# Side-chain replacements in a minibinder against a YafQ toxin

The target, a Helicobacter YafQ family toxin from a type II toxin-antitoxin system: MRELEYKKSFFKDAQVLAKNGFDLTILNPLLDKLRSGEALESKYKDHQLQGKLKDYREFHLKGDILVLYKITDTMLTLCAIDNHNNLFKRFSK

The starting design, an 86-residue minibinder: QKKKKRLFFLFSDDDVILSIEDDDDDDDDDIIVLFIVDKKNSYLKPIIFNVKDEKAREEVREKLKKYSKEAVEKFDEIMEEYLKNQ

The predicted pose of the binder on its target:
């Protein structure tokens, strides 16, 4: 089972969502699946990003909210959680 | 009033993170988020509370006792600093 790591940027993103009433606990079972190597259900549209972001993966958590992460054989690293437009601005250059 | 997010780590080891985030938006500077993270069990839980609400602070403080005496001590220090700066 992969080890779990959270970047500081993830906590900064997450606190904004939590203050606005978003239920972050729905993330927890998905993290367990990713750590065990289990695929997420197709509705989450989990996929690798392209180009300079090819080391990242993303999935759609709920509504417009995406989770950006990295995964290796040993590590799952949560990098960001934000709406599509904000992630695009932050990571698209 | 503050313009930048503040992240304080109350307690961190290989399995557990307790952290406080405060955001820099203008709606209510007294509202903060404590994250309880149990990495071993894939668990993340935010607790949102008003720092000026004594009952809420005590309830959070009681939850932190389950994790470590150091977390409680650090929480008390951070709460004192927040209340002094208001």
């Amino acid at each position: 089972m992969r080890e779990l790591e959270y970047k500081k940027s993830f906590f900064k993103d997450a606190q904004v969502l939590a203050k606005n009433g978003f239920d972050l606990t729905i993330l927890n079972p998905l993290l367990d699946k990713l750590r065990s190597g289990e695929a997420l259900e197709s509705k989450y549209k989990d996929h690798q990003l392209q180009g300079k972001l090819k080391d990242y993966r993303e999935f759609h958590l709920k509504g417009d909210i995406l989770v950006l992460y990295k995964i290796t054989d040993t590590m799952l690293t949560l990098c960001a959680i934000d709406n599509h437009n904000n992630l695009f601005k932050r990571f698209s250059k | 009033q503050k313009k930048k997010k503040r992240l304080f780590f109350l307690f961190s080891d290989d399995d557990v993170i307790l952290s406080i985030e405060d955001d820099d938006d203008d709606d209510d500077d007294d509202i903060i988020v404590l994250f309880i993270v149990d990495k071993k069990n894939s668990y993340l839980k935010p607790i949102i509370f008003n720092v000026k609400d004594e009952k809420a602070r005590e309830e959070v403080r009681e939850k932190l006792k389950k994790y470590s005496k150091e977390a409680v001590e650090k929480f008390d220090e951070i709460m004192e600093e927040y209340l002094k700066n208001q």

The site is mostly helical. The target offers hydrophobic side chains such as Phe11, Ala14, Ala18 and Leu24, alongside polar and charged ones such as Gln15, Lys19, Asn28, Asp32 and Arg35. The binder meets them with four strands and nearby loops.

Every structure and binding outcome here is a computational prediction, not a measurement. Each trial modifies the current lead, initially the starting design, and replaced residues always belong to the binder.

## Trial 1: E21I and V33I

Glu21, on strand 2, rests against target Phe11, Lys12 and Gln15; Val33, on strand 3, meets target Gln15 and Lys19. The modelled interaction gets much weaker, with no reliable placement of the binder. The isoleucines may crowd target Gln15, though neither is tested alone.

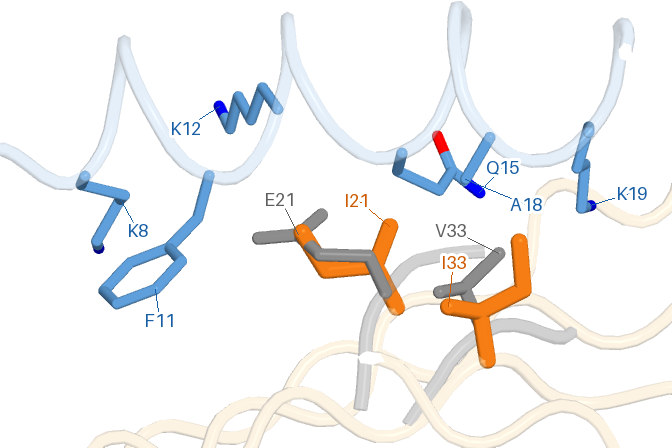
E21I and V33I near target Phe11, Gln15 and Lys19, with old side chains gray, new ones orange and target residues blue. Throughout, dashed lines are the polar contacts of just the one model drawn; the text counts only contacts that most of the models share.

## Trial 2: D22N and V37K

Loop residue Asp22 grazes target Gln15 and Lys19, while Val37, on strand 3, lies against target Tyr6 and Phe11. The modelled interaction weakens sharply, leaving no dependable pose. A charged lysine plausibly suits this aromatic patch poorly, although D22N may contribute.

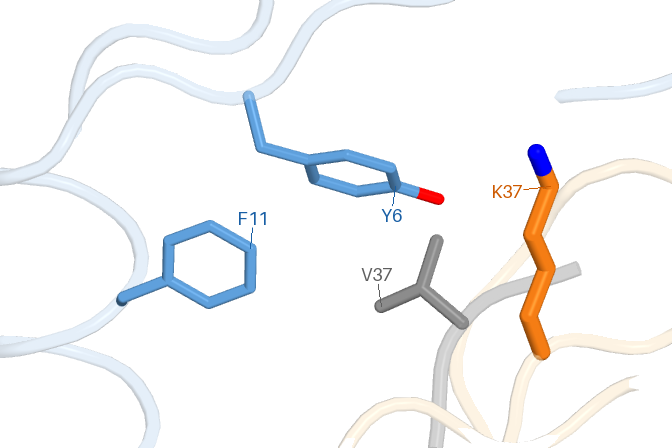
V37K beside target Tyr6 and Phe11.

## Trial 3: L7D, E21Y and I32G

Leu7, on strand 1, touches target Lys8; Glu21 meets target Phe11, Lys12 and Gln15; Ile32, on strand 3, brushes target Lys19. The result is a far weaker modelled interaction and an uncertain pose. Tyrosine may be too bulky, and aspartate and glycine both tend to destabilize strands.

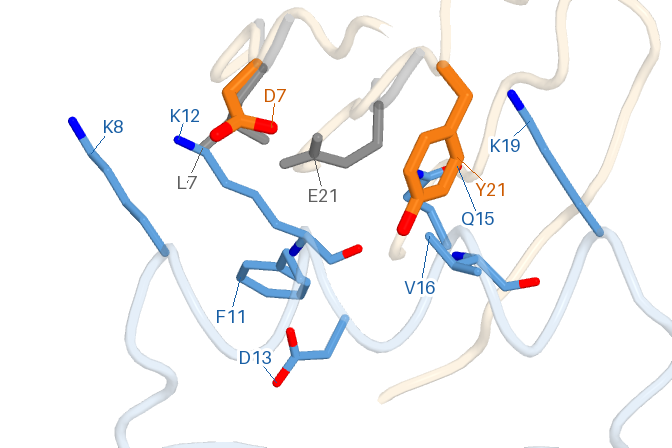
E21Y and L7D, overlaid on the current lead's pose, near target Lys8, Phe11 and Gln15.

## Trial 4: E21V and I32F

Glu21 again starts against target Phe11, Lys12 and Gln15, and Ile32 at the edge of target Lys19. The modelled interaction gets stronger, and this variant becomes the current lead. Val21 contacts target Gln15, Phe32 makes no lasting target contact, and binder Ile17 now reaches target Phe11. Compact, strand-favoring valine may fit where larger residues do not, but Phe32 could also help through the fold.

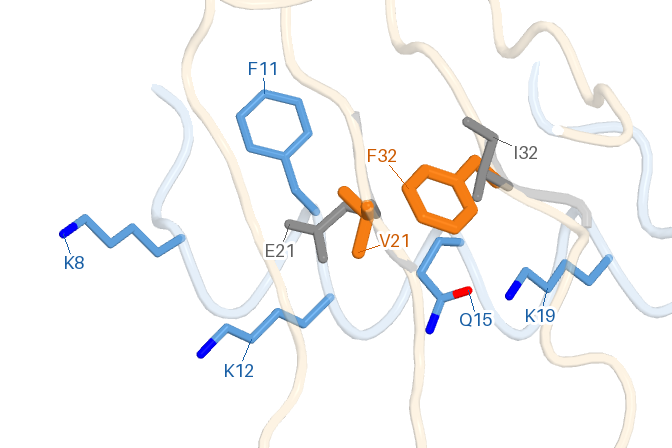
E21V and I32F near target Phe11, Gln15 and Lys19.

## Trial 5: R6E, D23S and Y43D

In the loops, Arg6 has no steady target contact and Asp23 hydrogen-bonds to target Gln15. Tyr43, on strand 4, skims target Asn28. Together the replacements strengthen the modelled interaction, and all are kept.

Ser23 hydrogen-bonds to target Lys19 and Asp43 to target Asn28, while Glu6 stays off the interface. The new bonds may outweigh what disappears: backbone hydrogen bonds from binder Ile31 and Lys40 to target Lys19 and Arg35, respectively, and binder Pro46's contact with target Ala18.

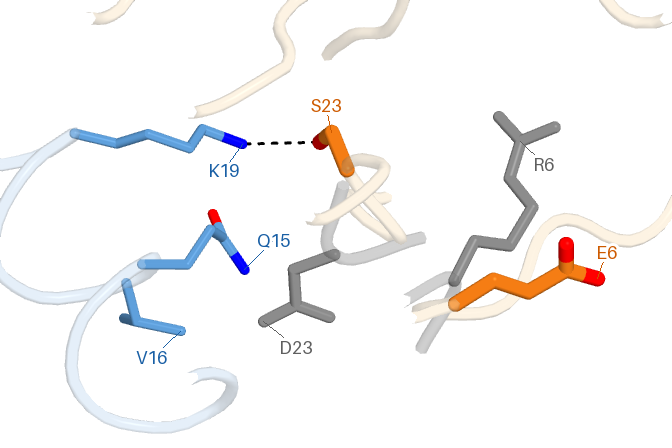
D23S and R6E with target Gln15, Val16 and Lys19.

## Trial 6: S19A and I48V

Ser19, on strand 2, lightly touches target Phe11; Ile48, on strand 4, sits against target Ala18. The modelled interaction becomes stronger, and both replacements join the current lead.

Ala19 has no persistent target contact, whereas Val48 reaches target Ala18 and Lys19. Binder Val33 also gains target Ala18, and binder Ile31 forms a backbone hydrogen bond to target Gln15. Smaller side chains may let the sheet settle closer to the helix.

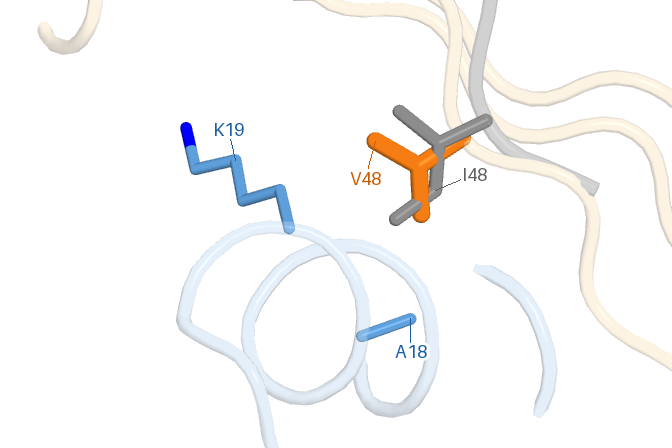
I48V beside target Ala18 and Lys19.

## Trial 7: D27H and K39A

Both positions lie in loops: Asp27 forms a salt bridge with target Lys19, and Lys39's backbone hydrogen-bonds to target Arg35. A much weaker modelled interaction follows, without a trustworthy pose. Histidine gives up the negative charge, a possible cause; alanine retains the backbone groups but might alter the loop's shape.

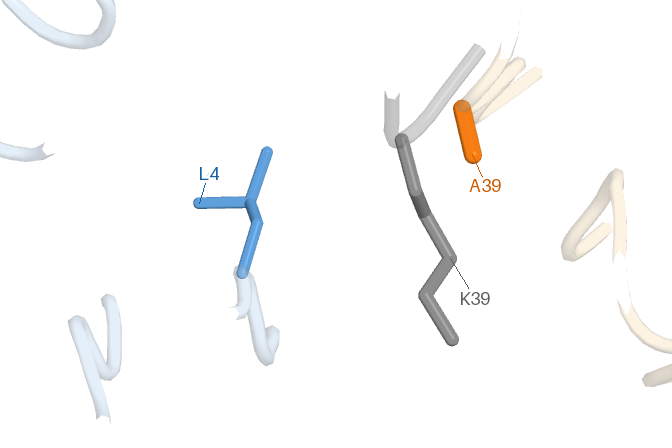
K39A, overlaid on the current lead's pose, near target Leu4.

## Trial 8: D29Y and S42T

Loop residue Asp29 also pairs with target Lys19. Ser42, on strand 4, nestles against target Leu31 and Asp32, hydrogen-bonding to that aspartate and to target Arg35. The modelled interaction gets far weaker, and the binder's position is unresolved. Threonine keeps a hydroxyl, but its extra methyl may not fit; the bulky tyrosine is another suspect.

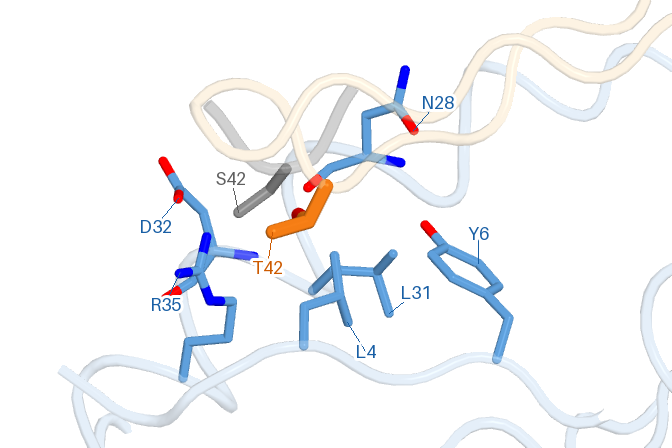
S42T, overlaid on the current lead's pose, among target Leu31, Asp32 and Arg35.

## Trial 9: F9M and K40Q

Phe9, on strand 1, leans on target Lys8 and Phe11; loop residue Lys40 again has its backbone hydrogen bond to target Arg35. The modelled interaction is essentially unchanged, so the current lead stays. Met9 loses steady target contact, suggesting the ring is dispensable. Gln40 preserves the bond, which needs no particular side chain.

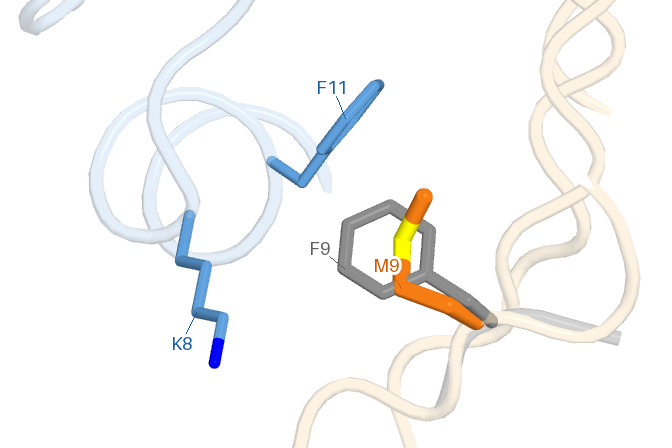
F9M beside target Lys8 and Phe11.

## Trial 10: L7Y, F35Q and S42I

Leu7 contacts target Lys8 and Phe11, and Ser42 bonds to target Asp32 and Arg35. Phe35, on strand 3, covers target Phe11, Ala14 and Gln15. Here the modelled interaction weakens greatly, and no convincing pose emerges. Glutamine removes an aromatic surface and isoleucine swaps a hydroxyl for bulk; either, or the larger Tyr7, could be responsible.

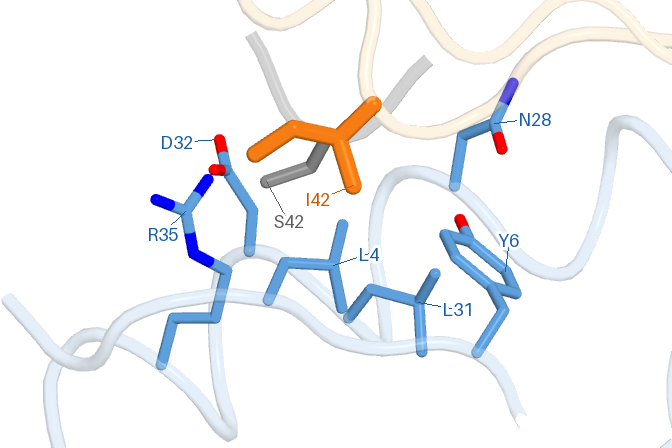
S42I, overlaid on the current lead's pose, among target Leu31, Asp32 and Arg35.

## Trial 11: F9M and D29S

Phe9 lies against target Lys8 and Phe11, and Asp29 makes its salt bridge with target Lys19. The modelled interaction holds about level, and neither replacement is kept. Neither Met9 nor Ser29 contacts the target consistently. This salt bridge therefore seems optional, perhaps because binder Asp27 can serve the same lysine.

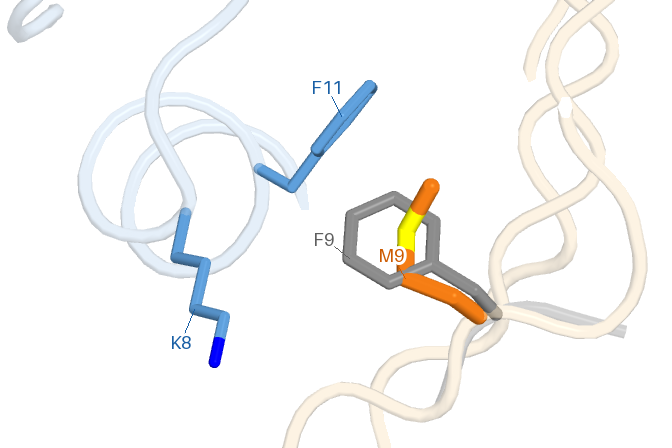
F9M near target Lys8 and Phe11.

## Trial 12: D29E and F35N

Asp29 pairs with target Lys19, while Phe35 spans target Phe11, Ala14 and Gln15. The modelled interaction becomes far weaker, with no settled pose. Since glutamate keeps the charge, the likelier cause is small, polar asparagine leaving a hydrophobic patch uncovered.

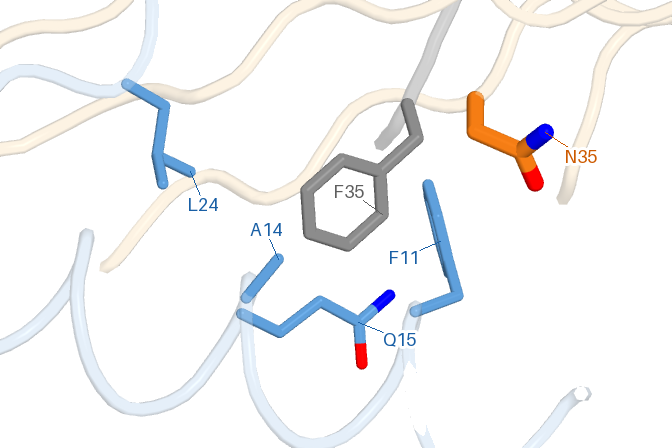
F35N facing target Phe11, Ala14, Gln15 and Leu24.

## Trial 13: D27N, D29Q and F35Y

Both aspartates form salt bridges with target Lys19, and Phe35 rests on target Phe11, Ala14 and Gln15. The modelled interaction is much weaker and the placement unreliable. Neutral amides leave the lysine without either charged partner, and tyrosine may push a hydroxyl into nonpolar surroundings.

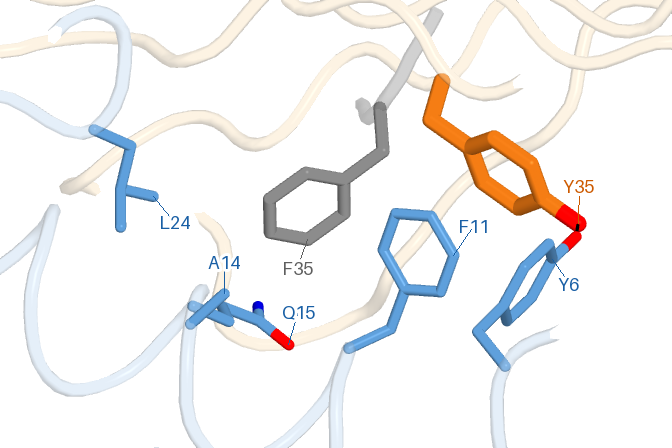
F35Y among target Tyr6, Phe11, Ala14, Gln15 and Leu24.

## Trial 14: F35Y and K39R

Phe35 occupies its patch around target Ala14, and Lys39's backbone bonds to target Arg35. The pair makes the modelled interaction far weaker, with no credible pose. Arginine preserves charge and backbone groups, so suspicion falls mainly on tyrosine's hydroxyl.

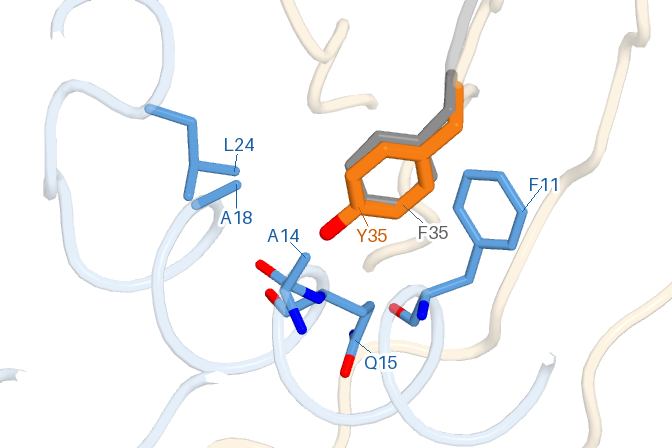
F35Y, overlaid on the current lead's pose, near target Phe11, Ala14 and Gln15.

## Trial 15: D22N and F35W

Asp22 just reaches target Gln15, while Phe35 packs against that residue and target Phe11 and Ala14. The modelled interaction weakens steeply, and the pose is indeterminate. Tryptophan may be too large, although D22N also accompanied the loss in trial 2.

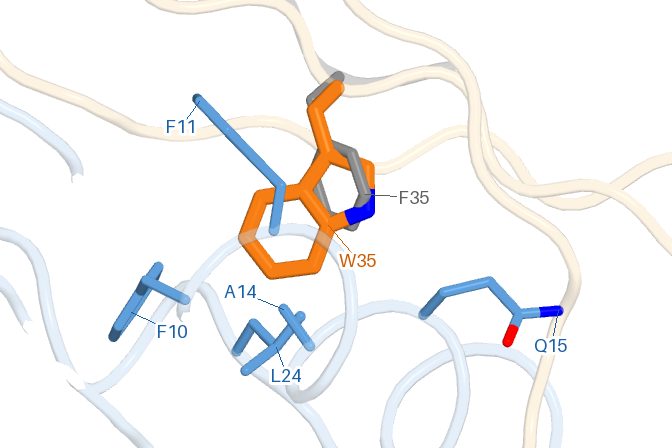
F35W, overlaid on the current lead's pose, near target Phe11, Ala14 and Leu24.

## Trial 16: K5W, D22I and F35Y

Loop residue Lys5 touches target Lys12, hydrogen-bonds to target Gln15 and sits near the like charge of target Lys19. Asp22 grazes target Gln15, and Phe35 covers the patch around target Ala14. The modelled interaction gets much weaker, without a well-defined pose. Any relief of charge repulsion is apparently outweighed, perhaps by Tyr35 or the new hydrophobic loop residues.

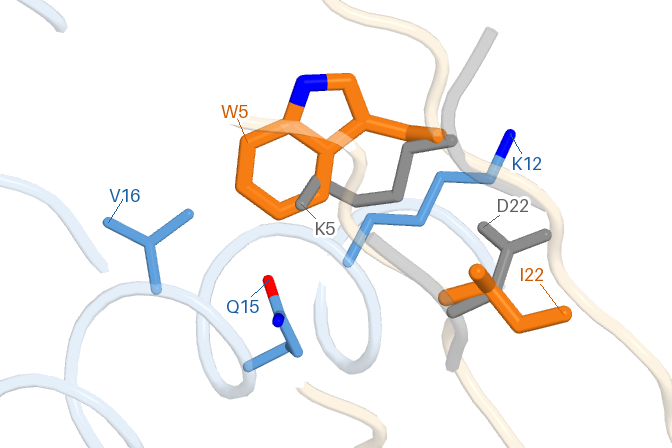
K5W and D22I, overlaid on the current lead's pose, near target Lys12, Gln15 and Val16.

## The resulting design and what the target asks for

The best design comes from trial 6 and carries R6E, S19A, E21V, D23S, I32F, Y43D and I48V. Its modelled interaction is far stronger than the starting design's, and its interface is confidently predicted.

Its sequence: QKKKKELFFLFSDDDVILAIVDSDDDDDDDIFVLFIVDKKNSDLKPIVFNVKDEKAREEVREKLKKYSKEAVEKFDEIMEEYLKNQ

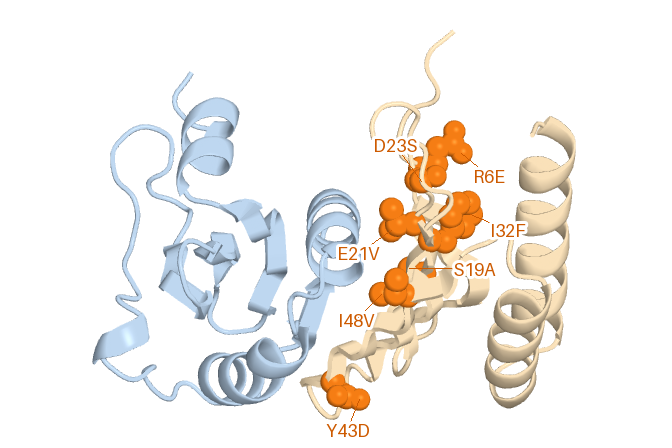
The final complex, with the target pale blue, the binder pale orange and side chains that differ from the start as orange spheres.

The predictions favor a closely fitted hydrophobic face. Binder Phe35 covers target Phe11 and Ala14, supported by Leu7 and compact valines at binder positions 21, 33, 37 and 48 along the surface from target Tyr6 to Lys19.

Around this face they favor small polar side chains: binder Ser42 at target Asp32 and Arg35, binder Asp43 at target Asn28, and an acidic loop, including binder Asp27, beside target Lys19. Binder residues 31, 39, 40 and 44 add hydrogen bonds through their backbones, while positions 9, 29 and 40 tolerate some change.

Because replacements always come in groups, these preferences remain inferences. With that caution, the predictions argue against replacing binder Phe35 with either polar or larger aromatic residues, enlarging Val21 or Ser42, putting charge at position 37, or stripping the acidic loop of its charge.